# Reading a Nanobody Interface One Mutation at a Time

An isoleucine on a short, greasy strand is the most distinctive residue of this site: its side chain and its backbone were both engaged by the starting binder. It belongs to the putative regulatory protein EV215_1929, a bacterial protein.

Target sequence: MGVIRIGFGNIAMKNRIIAIVSPDTAPSKRLKERAKNENLLIDATNGKKTRALIITDSNHVIMSAINPETLLGRIEKGEK

The isoleucine is Ile18, followed by Ala19, Ile20 and Val21. Around this strand lie Leu31, Ile55, Leu72 and Ile75, with polar Asn15, Thr25 and Asn59 nearer the rim.

The binder was a nanobody, numbered sequentially along the chain shown rather than by an antibody scheme.

Starting binder: QVQLVESGGGSVQAGGSLRLSCAASGQTSSIKYMGWFRQAPGKEREGVAALNTGSGSTYYADSVKGRFTVSLDNAKNTVYLQMNSLKPEDTALYYCAAGGLAYLRSIRPELFEYWGQGTQVTVSA

Here is the predicted structure of the unmutated complex.
Amino acid sequence: MGVIRIGFGNIAMKNRIIAIVSPDTAPSKRLKERAKNENLLIDATNGKKTRALIITDSNHVIMSAINPETLLGRIEKGEK
Amino acid sequence: QVQLVESGGGSVQAGGSLRLSCAASGQTSSIKYMGWFRQAPGKEREGVAALNTGSGSTYYADSVKGRFTVSLDNAKNTVYLQMNSLKPEDTALYYCAAGGLAYLRSIRPELFEYWGQGTQVTVSA
């Protein structure tokens, strides 16, 4: 309730997440690059392959090695 | 690799109704969300409505809630926007958008991969 696990002991505040996207699409690449350039990119992968980008209402982009479907399940489980 | 074509725009008096259509073609199996944005002159593009093509869950901007309804015809890969009780402030260029997002809670344009060319809606007082 309130947080979800995003890998390697990292957590994200559930109510601050506005979207979860695959890293492979053109919009995702643009979001990641913009976040990097603005110092809003957070690497929660511990050096493993990025499998999801988590977009927050503060315009941060969090890279996670957890696939999008697993992250979605963690969000939905806490939402009733 | 996905094309979106809007139709149904036009001019109507306040209180009237319009129905917008957006037909998707190409590799549509990659689309998980479809929705509508609008842009009035001099303003930023804003999210209007979206739906999850699998679950059917719908999302609306507060300004249109209760007046607009988004729906999907899966057989035709076509999303609709039924706009009732139209107001002059609904005047804008309306865009269809689609993407393969896994999760969506807030409708923002930078999250969507595919865009139509837009259809004009003009609501006179």

Its third binding loop, CDR3, lay along the target strand. Binder Ala102 and Tyr103 shared backbone hydrogen bonds with target Ile20, and binder Arg105 did so with Ile18. The structures and binding effects described here were all computed; none was measured. Each round tested a mutation against the incumbent, the best design so far.

## 1. Ala102→Leu

Ala102→Leu was predicted to be about neutral, so the incumbent stayed. Ala102, in CDR3, rested on target Ile20 and shared a backbone hydrogen bond with it. Leu102 kept both and reached Val21, Ser22 and Pro68, while neighboring Leu101 lost its contact with Val21. Perhaps the gain and the loss offset each other.

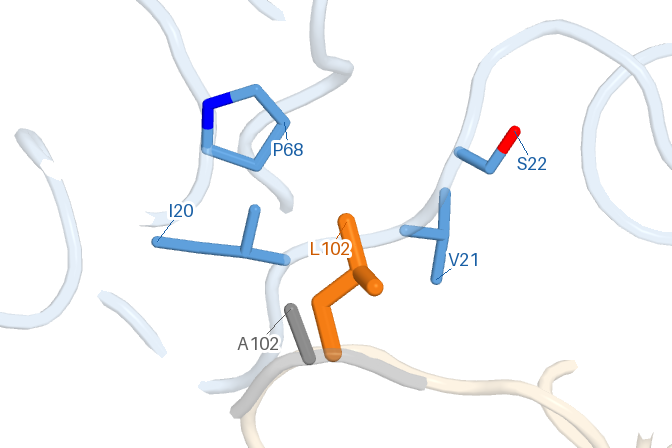
Ala102→Leu, with the old side chain in gray, the new one in orange, and target Ile20, Val21, Ser22 and Pro68 in blue. Each close-up shows one of several predicted models, with close polar atoms joined by dashes; the text follows the consensus of the predictions, so the two can differ.

## 2. Leu101→Arg

The calculation strongly disfavored Leu101→Arg, and the incumbent was kept. Leu101 had lain against target Val21, one nonpolar side chain on another. Arg101 could not be placed with confidence. A likely reason is that a charged group is a poor substitute for a greasy one beside valine.

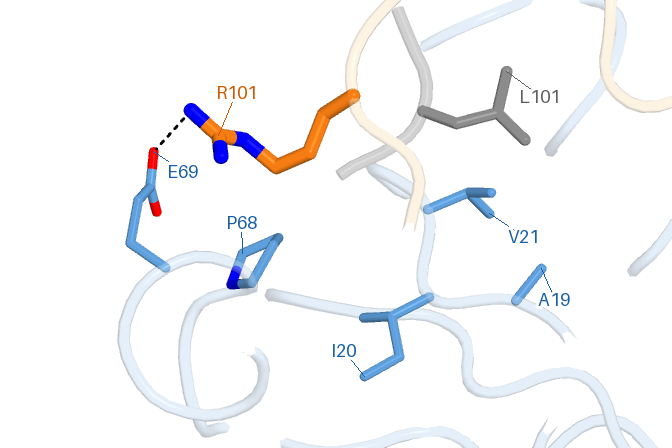
Leu101→Arg, near target Ala19, Ile20, Val21, Pro68 and Glu69.

## 3. Tyr103→Met

Computed binding went down sharply with Tyr103→Met, which was not carried forward. Tyr103 was the broadest contact in the loop, covering target Ile17, Ile18, Ala19, Ile20, Leu72 and Ile75. Met103 had no reliable modelled position. Methionine is nonpolar but lacks an aromatic ring, which may be what this surface missed.

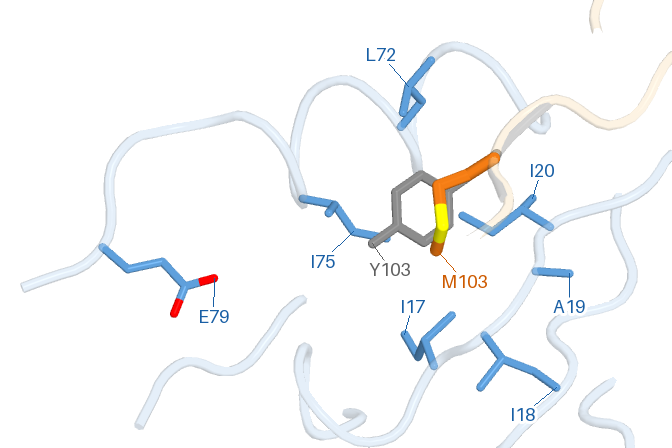
Tyr103→Met, near target Ile17, Ile18, Ala19, Ile20, Leu72, Ile75 and Glu79.

## 4. Leu104→Tyr

Leu104→Tyr ranked far lower than the incumbent and was dropped. Leu104 only grazed target Ile18 and Ala19, so little direct contact was at stake. The model was unsure where Tyr104 sat. Tyrosine is larger and more polar than leucine, which may have suited this position poorly, though the contacts alone do not account for so large a drop.

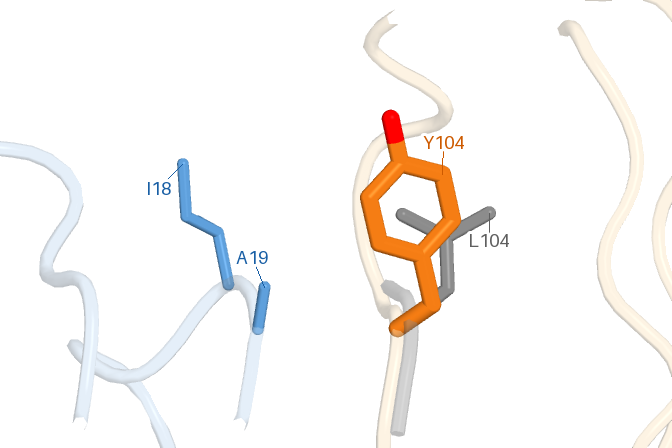
Leu104→Tyr, near target Ile18 and Ala19.

## 5. Glu113→Arg

Glu113→Arg was predicted to be strongly deleterious, leaving the incumbent in place. Glu113, toward the end of CDR3, touched target Thr25 and Pro27. Arg113 kept Pro27 but lost Thr25. The mutation also reversed the side chain's charge, a plausible contributor to the result, although no charged partner appeared among the contacts.

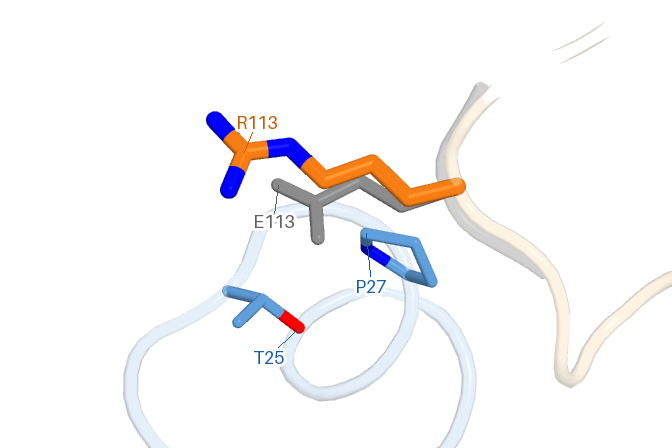
Glu113→Arg, near target Thr25 and Pro27.

## 6. Tyr103→Trp

A second mutation at this position, Tyr103→Trp, was heavily disfavored by the calculation and was not adopted. Trp103 touched the same target residues as Tyr103, from Ile17 through Ile20 plus Leu72 and Ile75, and kept the backbone hydrogen bond with Ile20. The contact list therefore does not explain the fall. Tryptophan's greater bulk may have fitted less well.

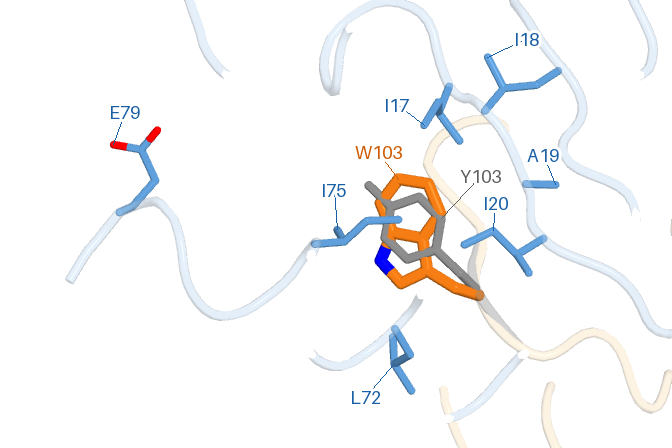
Tyr103→Trp, near target Ile17, Ile18, Ala19, Ile20, Leu72, Ile75 and Glu79.

## 7. Leu104→Thr

With Leu104→Thr, computed binding again dropped by a large margin, and the incumbent held. Thr104 gained a side-chain hydrogen bond to the backbone of target Ile18, where Leu104 had made only glancing contact with Ile18 and Ala19. That gain evidently did not compensate. Like the tyrosine tried here, threonine is more polar than leucine, so this position may need a purely nonpolar side chain.

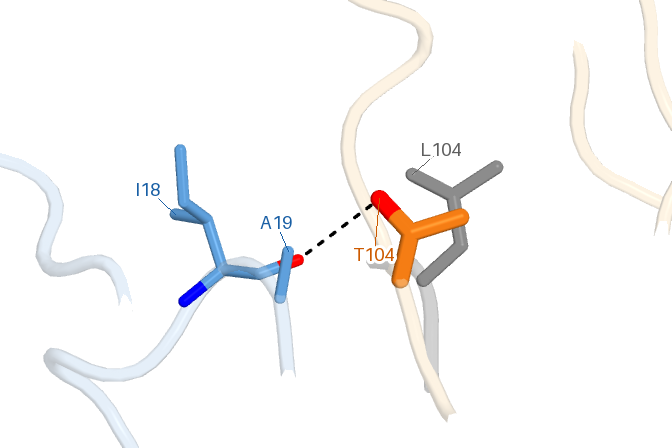
Leu104→Thr, near target Ile18 and Ala19.

## 8. Tyr103→Gly

Tyr103→Gly fell far below the incumbent and was set aside. Glycine has no side chain to cover target Ile17, Ile18, Ala19, Ile20, Leu72 and Ile75, and the residue itself was not confidently positioned. Losing that broad nonpolar and aromatic surface is the probable cause.

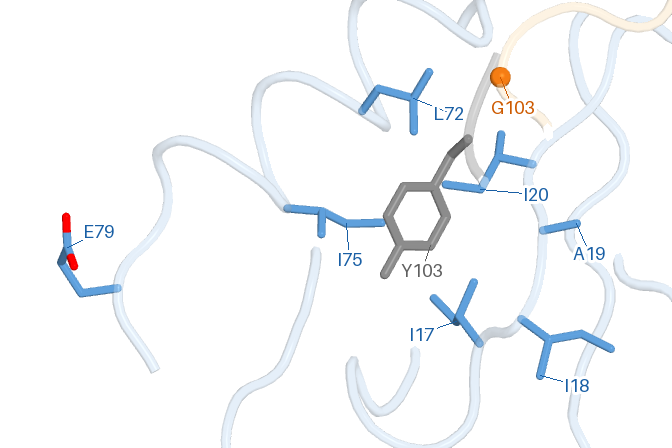
Tyr103→Gly, near target Ile17, Ile18, Ala19, Ile20, Leu72, Ile75 and Glu79.

## 9. Leu111→Ile

Leu111→Ile was predicted to be deleterious, though less severely than many of the mutations before it, and was not carried forward. Leu111 sat against target Ala19, and Ile111 did too. Elsewhere, Leu101 lost its contact with Val21. Leucine and isoleucine are equally greasy and differ only in shape, so shape may matter here.

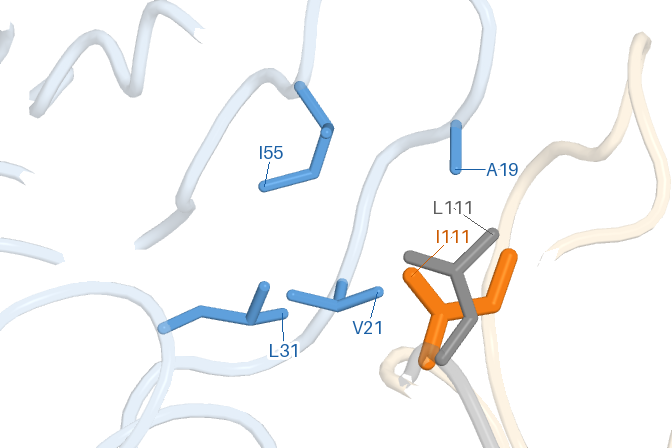
Leu111→Ile, near target Ala19, Val21, Leu31 and Ile55.

## 10. Glu113→Trp

The calculation ranked Glu113→Trp far lower, so the incumbent kept its glutamate. Glu113 had touched target Thr25 and Pro27; Trp113 was left without a dependable placement. Arginine had also failed to match glutamate here. Both replacements removed the negative charge, which may be the feature that counts.

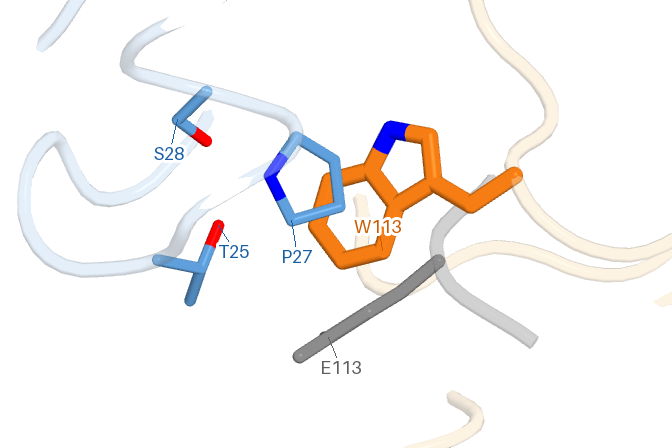
Glu113→Trp, near target Thr25, Pro27 and Ser28.

## 11. Phe112→Tyr

Phe112→Tyr was predicted to be strongly deleterious and was rejected. Phe112 came only marginally near target Pro27, and Tyr112 was modelled without confidence. The mutation keeps the aromatic ring and adds a polar hydroxyl, which may have been unwelcome, but the contacts do not explain the size of the effect.

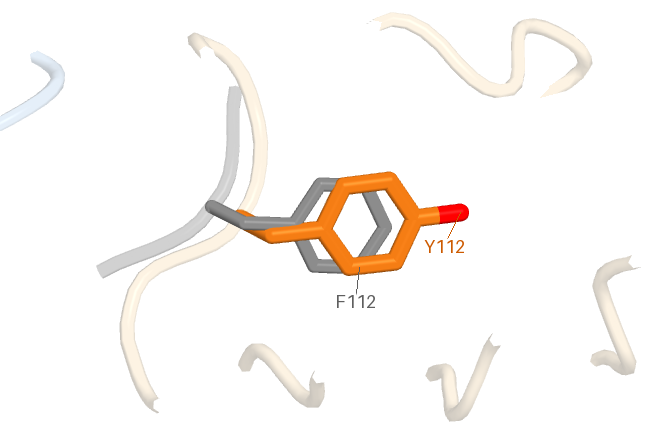
Phe112→Tyr, with no target residue close enough to be drawn.

## 12. Leu101→Tyr

Leu101→Tyr brought another large fall in computed binding, and the incumbent was unchanged. The leucine's contact with target Val21 was not confidently replaced, because Tyr101 had no settled position. As with arginine here, added polarity next to valine is a reasonable suspect.

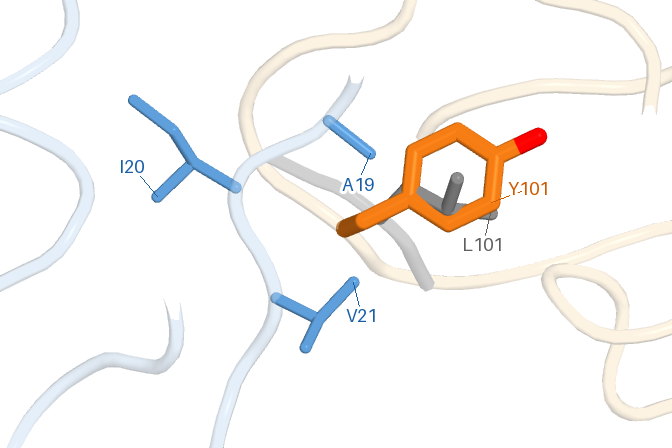
Leu101→Tyr, near target Ala19, Ile20 and Val21.

## 13. Arg108→Thr

Arg108→Thr was strongly disfavored, and the arginine stayed. Arg108 lay over target Ile18 and formed a hydrogen bond to Asn59, combining nonpolar and polar contact. Thr108 was not placed reliably. Threonine is shorter and uncharged, so it probably could not do both jobs.

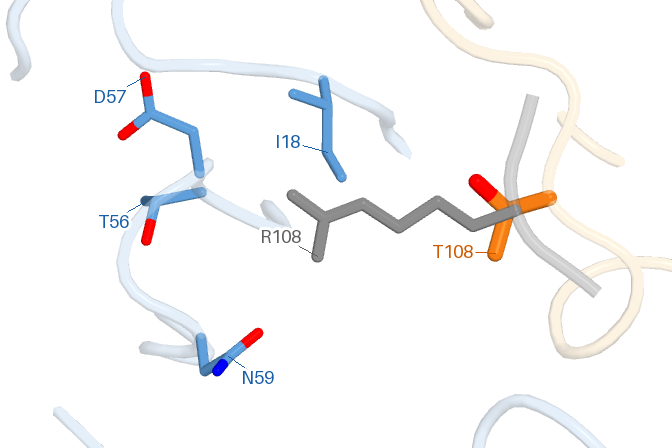
Arg108→Thr, near target Ile18, Thr56, Asp57 and Asn59.

## 14. Phe112→Ile

Phe112→Ile ranked far below the incumbent and went no further. Phe112's slight contact with target Pro27 again offered little explanation, and Ile112 had an uncertain position. Isoleucine is nonpolar but not aromatic, while the earlier tyrosine was aromatic but more polar; phenylalanine's combination of the two properties may be what matters.

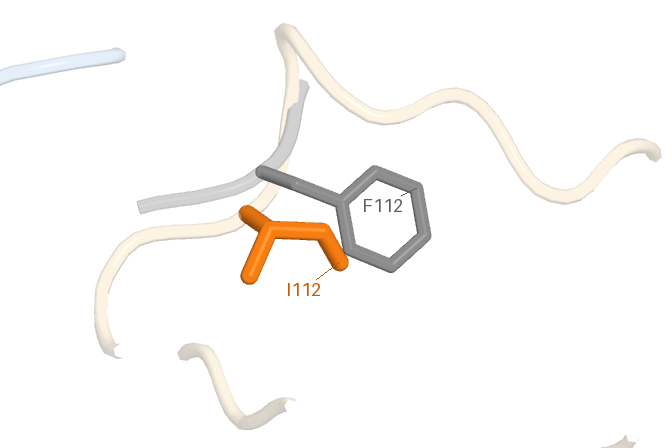
Phe112→Ile, with no target residue close enough to be drawn.

## 15. Leu101→Phe

Leu101→Phe was predicted to be deleterious, by a plain rather than a large margin, so leucine remained. Phe101 preserved the contact with target Val21, but neighboring Ala102 lost its packing against Ile20. Phenylalanine's extra bulk may have disturbed the neighboring residue.

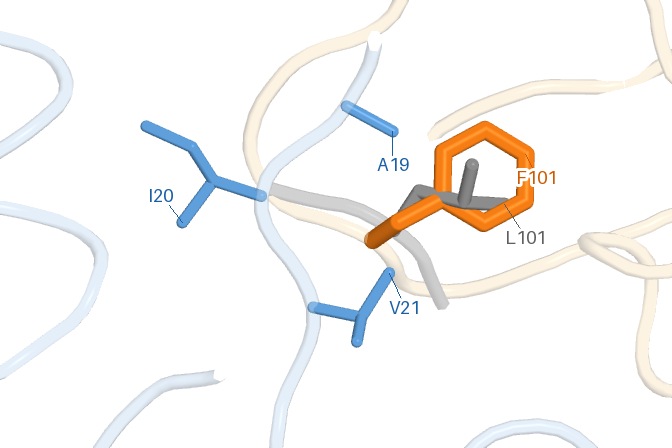
Leu101→Phe, near target Ala19, Ile20 and Val21.

## 16. Leu111→Phe

Leu111→Phe was predicted to be beneficial and became the new incumbent. Leu111 had touched only target Ala19. Phe111 kept that contact and added Ile18, Leu31 and Ile55. The larger aromatic side chain probably covered more of this nonpolar surface.

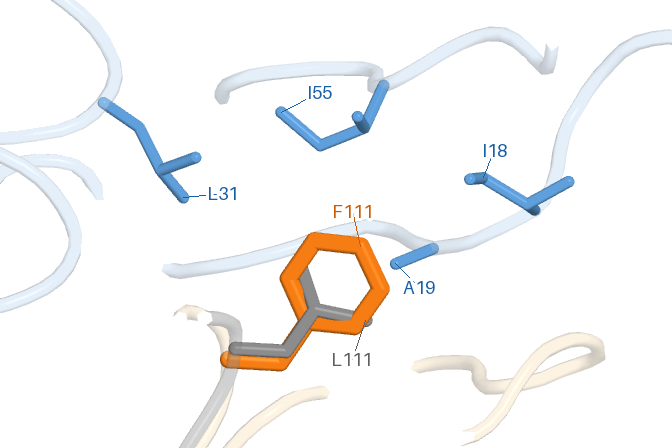
Leu111→Phe, near target Ile18, Ala19, Leu31 and Ile55.

## 17. Ser106→Ile

Tested on the design carrying Phe111, Ser106→Ile was favored by the calculation and replaced the incumbent. Both Ser106 and Ile106 lay against target Ile18 and shared a backbone hydrogen bond with it, so the listed contacts did not change. Isoleucine's larger, nonpolar side chain probably suited Ile18 better than serine's small polar one.

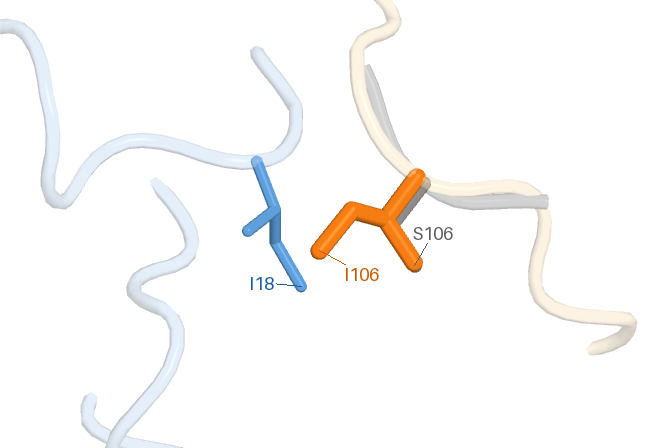
Ser106→Ile, near target Ile18.

## The final design

The best design carried Leu111→Phe and Ser106→Ile, and was predicted to bind far better than the starting binder.

Final binder: QVQLVESGGGSVQAGGSLRLSCAASGQTSSIKYMGWFRQAPGKEREGVAALNTGSGSTYYADSVKGRFTVSLDNAKNTVYLQMNSLKPEDTALYYCAAGGLAYLRIIRPEFFEYWGQGTQVTVSA

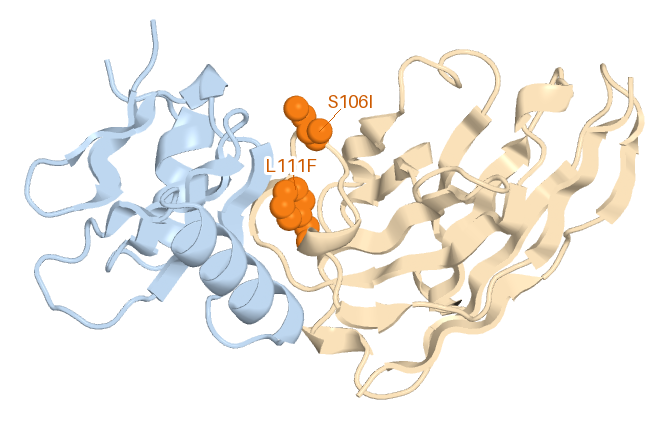
The whole final complex, with the target in pale blue, the binder in pale orange, and the side chains of Phe111 and Ile106 as orange spheres.

## What this target wants from a binder

The predictions favor a CDR3 that lies along the target strand from Ile18 to Val21, holds its backbone hydrogen bonds and presents mostly nonpolar side chains. Position 103 calls for tyrosine: methionine, glycine and even tryptophan were all strongly disfavored. Position 111 rewards a large aromatic that reaches Ile18, Leu31 and Ile55, and position 106 a nonpolar side chain against Ile18.

Leucine is the best choice seen at 101 and 104, where polar replacements did badly; at 101, phenylalanine also lost ground. Position 102 tolerates alanine or leucine. Polar character belongs at the rim: arginine at 108, beside Ile18 and Asn59, and glutamate at 113, near Thr25 and Pro27. Phenylalanine should stay at 112, though its slight target contact does not show why.

Above all, avoid putting charge or extra polarity against the strand, and do not rely on contacts alone: Trp103 kept every contact of the tyrosine it replaced and still ranked far lower.